A nanobody against Mediator subunit 31

The surface covered by this nanobody is a largely helical face of Mediator of RNA polymerase II transcription subunit 31, where aromatic and aliphatic side chains lie among a few charged ones, with loops along the edge. All structures and binding outcomes described here were computed, and none was checked by experiment.

Target sequence: MATEAADVKMDSPPAIPDDEPKYGGYSRFEIELEFVQSLANPFYLNHLASQKLLSQPAFIAYLAYLQYWSTPPYLKYLTYPGPTLKHLELLQTERFRTEIMSPDLVQALVEGGMKAAVDWHRE

Starting nanobody, numbered sequentially along the chain: QVQLVESGGGSAQPGGSLRLSCAVSGSGIVVAVMGWFRQAPGKQRELVARIKLVSGKTNYADSVKGRFTISRDNGWNTVYLQSNSLKPEDSAVYYCNVNFFNFLLFKPEEYWGQGTQVTVSS

At the start, the binder's CDR3 laid F101, F103 and F106 around target Y62. Its CDR1 reached target Y26, F35 and F59, its CDR2 met Y26 and the stretch from E34 to Y44, and framework W76 rested on F43, Y44 and H47. Each trial made replacements in the binder and was compared with the baseline, the best design up to that point.

The first trial, L104F/K107M in CDR3, weakened predicted binding. L104 had grazed target A58, and phenylalanine packed against it more fully. K107 had no lasting contact, and methionine only brushed target A5 and A6. These small gains do not explain the decline, and the pair was dropped.

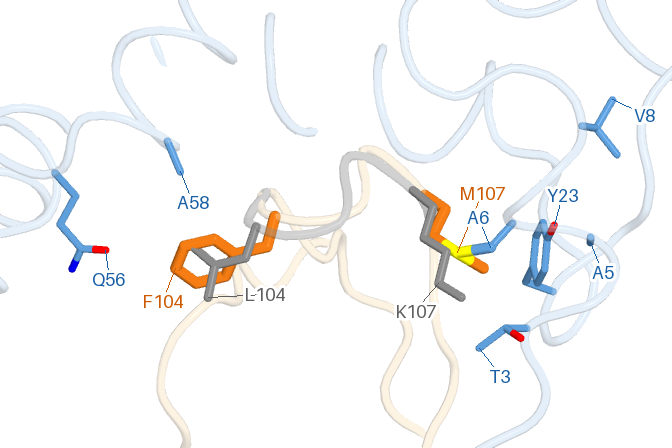
L104F/K107M near target A5, A6 and A58, with old side chains in gray, new ones in orange and target residues in blue. Dashes in these pictures mark polar contacts in a single prediction; some don't hold up in repeat predictions, and the text doesn't count them.

With F106R, predicted binding was essentially unchanged. The phenylalanine had lain against target M10, Y62 and Y65. Arginine kept Y65 and formed a salt bridge with D11, but also packed against the like-charged K9. The ion pair may have been offset by repulsion and lost packing. The baseline was retained.

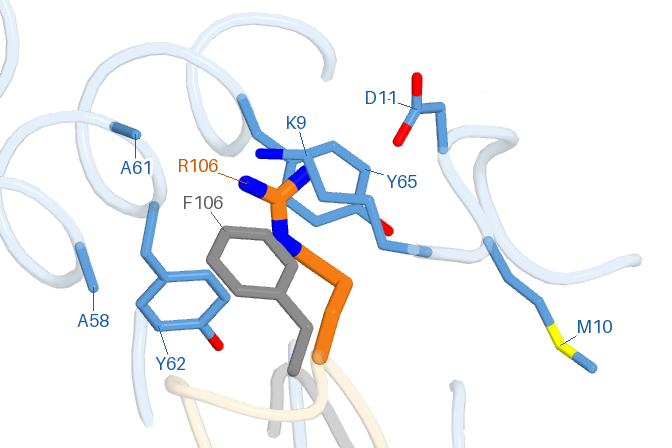
F106R with target K9, M10, D11, Y62 and Y65.

V54I/F106L was computed to be unfavorable. In CDR2, isoleucine kept the valine's contacts with target S38 and Y44 but lost N41. In CDR3, leucine held M10 and gave up Y62 and Y65. Binder S55 gained hydrogen bonds to target E34. Lost packing may have outweighed them, though neither replacement could be blamed alone, and both were discarded.

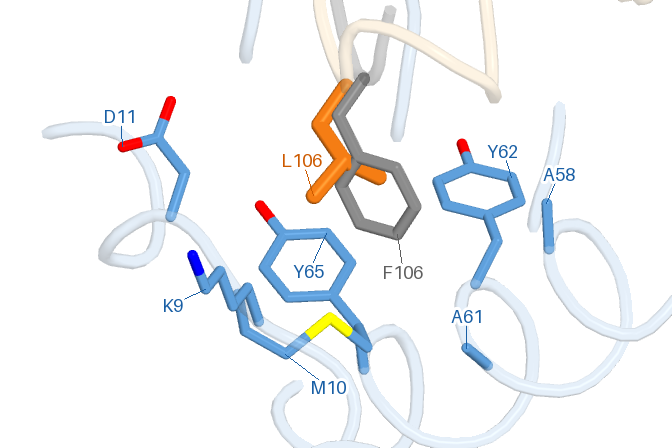
F106L with target M10, Y62 and Y65.

F103Y made no appreciable difference to predicted binding and was not kept. Either ring packed against target L53, A58, F59 and Y62, while tyrosine turned the contact with Q56 into a hydrogen bond. A polar group at the rim of a hydrophobic patch often gains little, because water offers the same bond.

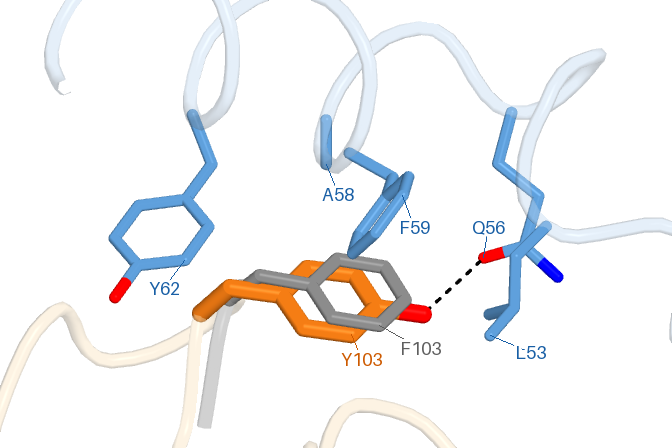
F103Y among target L53, Q56, A58, F59 and Y62.

The V33I/K52I pair was likewise computed to be neutral. CDR1 position 33 still touched target Y26, and CDR2 position 52 still touched E34. The lysine had shown no salt bridge to that glutamate, which may be why its charge was dispensable. The starting design remained the baseline.

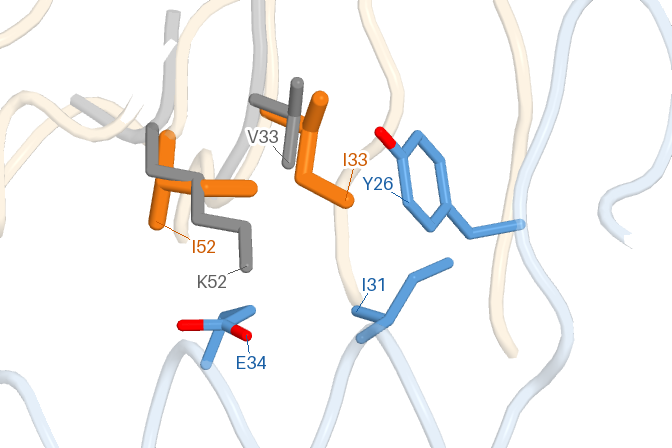
V33I/K52I with target Y26, I31 and E34.

After F101I/L105I in CDR3, the nanobody was predicted to bind more tightly. F101 had packed on target E32 and Y62; isoleucine kept both and also reached I31 and F35. Position 105 went from no steady contact to a light touch on target K9, and binder F106 gained A61. A compact, branched side chain at 101 plausibly fitted the hydrophobic groove better than a flat ring, although the replacements were not separated. Both entered the baseline.

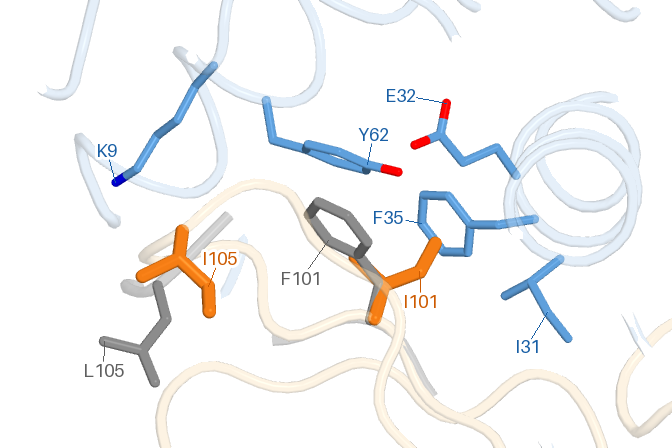
F101I/L105I with target K9, I31, E32, F35 and Y62.

F106M/E110D left predicted binding about level with this new baseline and was set aside. F106 had by now been touching target K9, M10, A61, Y62 and Y65, of which methionine lost K9 and Y65. At the end of CDR3, aspartate preserved the glutamate's packing on target Y23 and its hydrogen bond to the G24 backbone, so the shorter acid apparently sufficed. Binder K52 lost contact with target Y26.

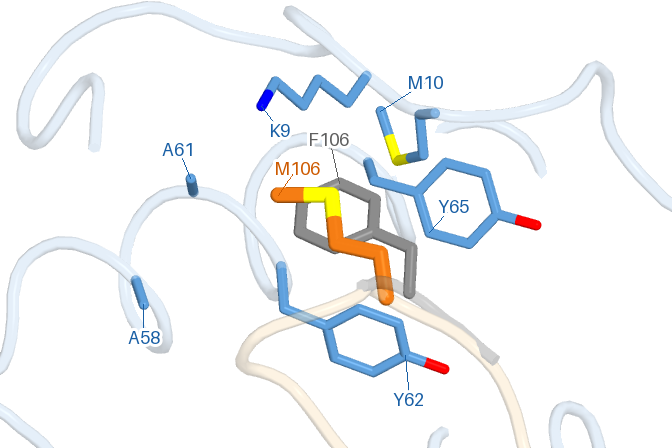
F106M with target K9, M10, A61, Y62 and Y65.

Predicted binding also held steady with V33H/R50L. Histidine packed on target Y26 as valine had. Leucine in CDR2 touched the same ring but could not make the arginine's hydrogen bonds to Y26 and the G24 backbone. Elsewhere, binder K107 gained target M10 and binder N99 lost target I31. The hydrogen bonds seemed to be worth little on balance, and the baseline stood.

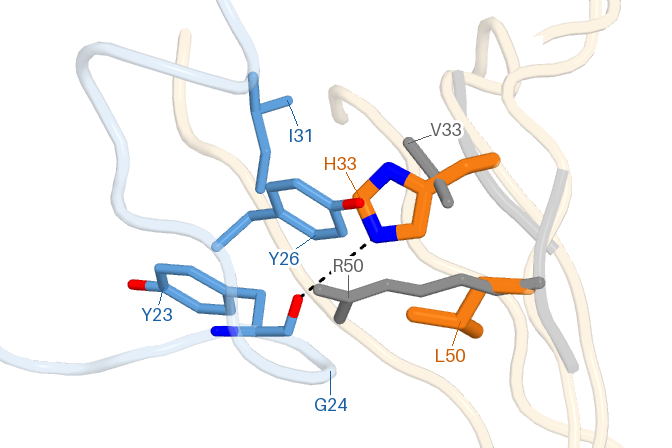
V33H/R50L near target Y23, G24, Y26 and I31.

V33I on its own was computed to be neutral. The added methyl group found no new partner, leaving target Y26 as the contact, and valine stayed.

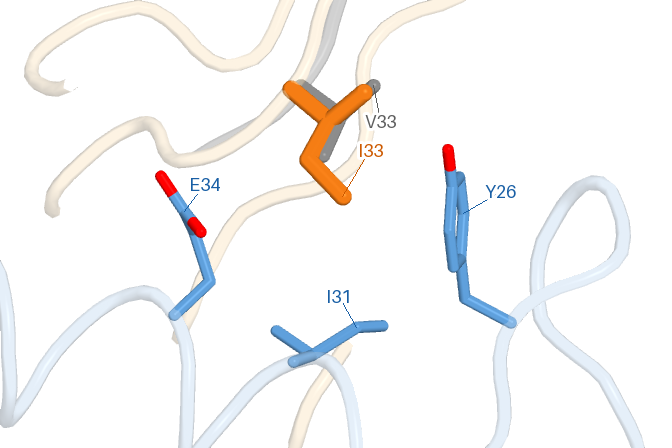
V33I with target Y26, I31 and E34.

F106R, repeated in the current baseline, again left predicted binding much the same. This time arginine packed on target M10, Y62 and Y65, lost K9, and exchanged packing on A61 for a hydrogen bond to its backbone. Its long side chain could apparently stand in for much of the ring, but it was not adopted.

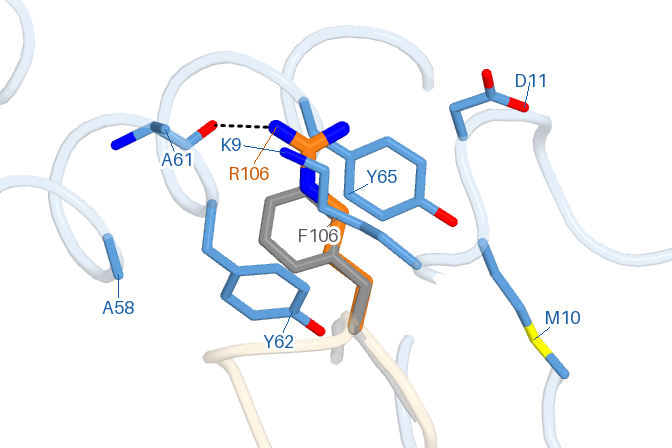
F106R with target K9, M10, D11, A61, Y62 and Y65.

F106P had no clear effect on predicted binding either. Proline retained only target Y62 from the phenylalanine's broad footprint. The contacts do not explain this tolerance, but it suggested that the wider packing at 106 contributed little, and it cautioned against blaming leucine for the earlier V54I/F106L result. F106 remained.

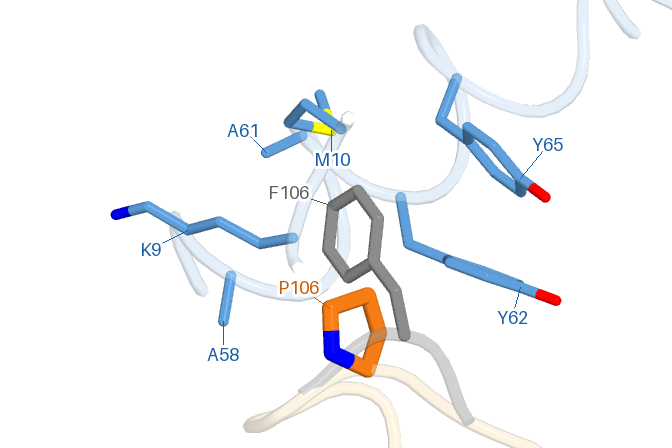
F106P with target K9, M10, A61, Y62 and Y65.

The design carrying F100Y/F103P was predicted to bind more weakly. F100 had only skimmed target I31, and tyrosine made no stable contact. Proline at 103 kept A58, F59 and Y62 but no longer reached L53. Binder V30 picked up target L53 and binder L104 picked up A58, while binder I101 lost I31. Removing a large ring and constraining the backbone may have unsettled CDR3, though F100Y could have contributed. Neither was carried forward.

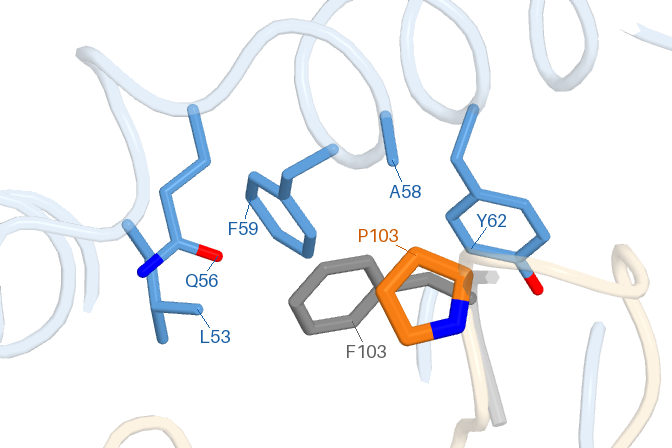
F103P among target L53, Q56, A58, F59 and Y62.

With I101Y, predicted binding was weaker. Tyrosine kept target E32 and Y62 but lost I31 and F35, and binder F106 lost A61. This restored the pattern seen with the original phenylalanine, supporting the inference that an aromatic ring fitted this groove less well than isoleucine. I101 was retained.

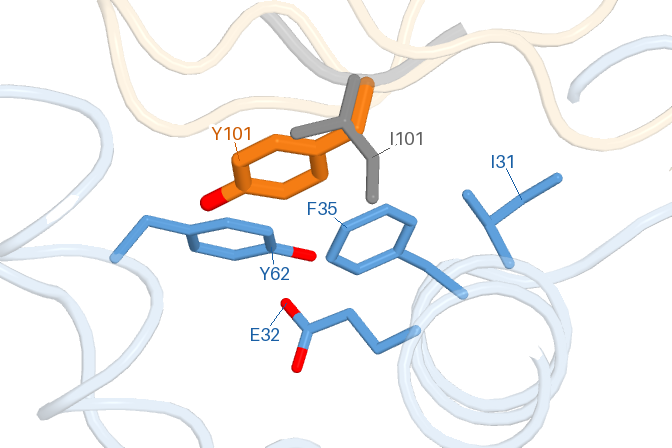
I101Y with target I31, E32, F35 and Y62.

N99I in CDR3 was computed to be favorable. Asparagine had packed on target Y23 and I31 and hydrogen-bonded to the Y23 backbone. Isoleucine gave up that bond, kept the packing and added Y26. Binder S55 gained a hydrogen bond to target E34 and binder K107 reached M10, while binder E110 left Y23. Between tyrosine rings and an aliphatic side chain, a nonpolar residue probably paid better than an amide that had to shed water. The replacement joined the baseline.

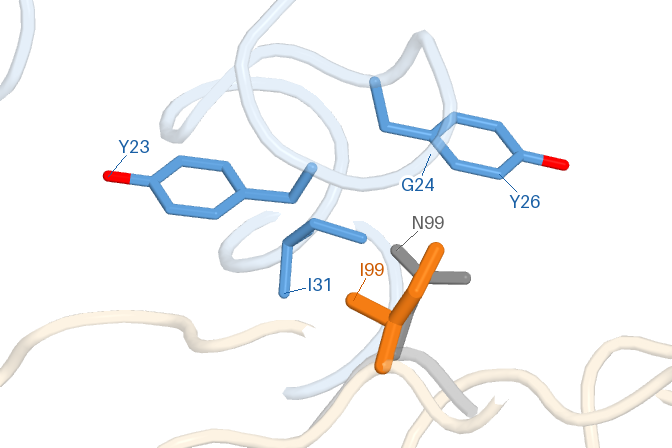
N99I among target Y23, G24, Y26 and I31.

R50D left predicted binding about where it was, despite reversing the charge. Aspartate still packed on target Y26 and hydrogen-bonded to it, in place of the arginine's bond to the G24 backbone. Binder F37 gained target G24, binder E110 regained Y23, and binder V33 lost Y26. Charge seemed unimportant here, and arginine stayed.

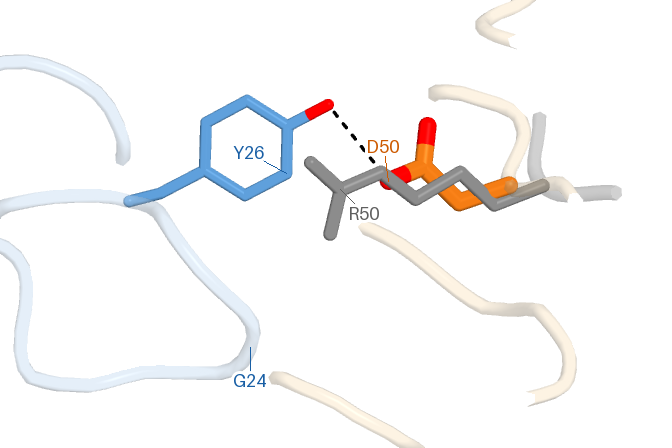
R50D beside target G24 and Y26.

The best design overall carried N99I/F101I/L105I. It was predicted to bind far more tightly than the starting nanobody, with a confidently modelled interface.

Final sequence: QVQLVESGGGSAQPGGSLRLSCAVSGSGIVVAVMGWFRQAPGKQRELVARIKLVSGKTNYADSVKGRFTISRDNGWNTVYLQSNSLKPEDSAVYYCNVIFINFLIFKPEEYWGQGTQVTVSS

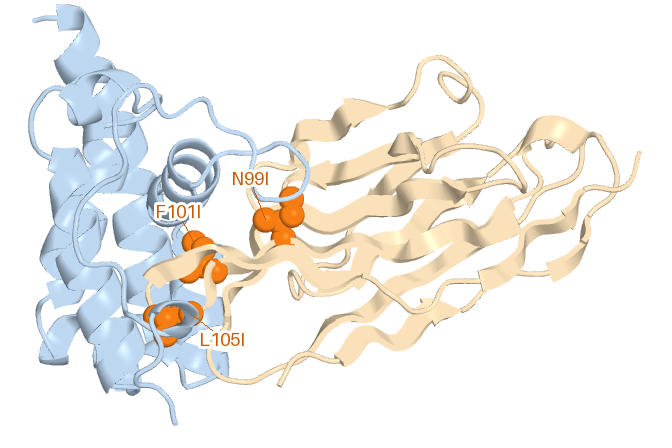
The final complex, with the target in pale blue, the binder in pale orange and side chains that differ from the start as orange spheres.

Against this target, the predictions favor close nonpolar packing from CDR3. Isoleucine suits binder position 99, facing target Y23, Y26 and I31, and position 101, facing I31, F35 and Y62. Position 103 accepts phenylalanine or tyrosine over target L53, A58, F59 and Y62. Binder V30 on target F35 and F59, and binder W76 on F43, Y44 and H47, complete the hydrophobic footprint, though neither was varied. Binder positions 33, 50, 52 and 106 tolerate varied side chains, and new hydrogen bonds or a salt bridge at the margins brought no predicted gain. The predictions argue against an aromatic ring at 101 and prefer isoleucine to asparagine at 99. They also disfavor L104F/K107M, V54I/F106L and F100Y/F103P, although only as pairs.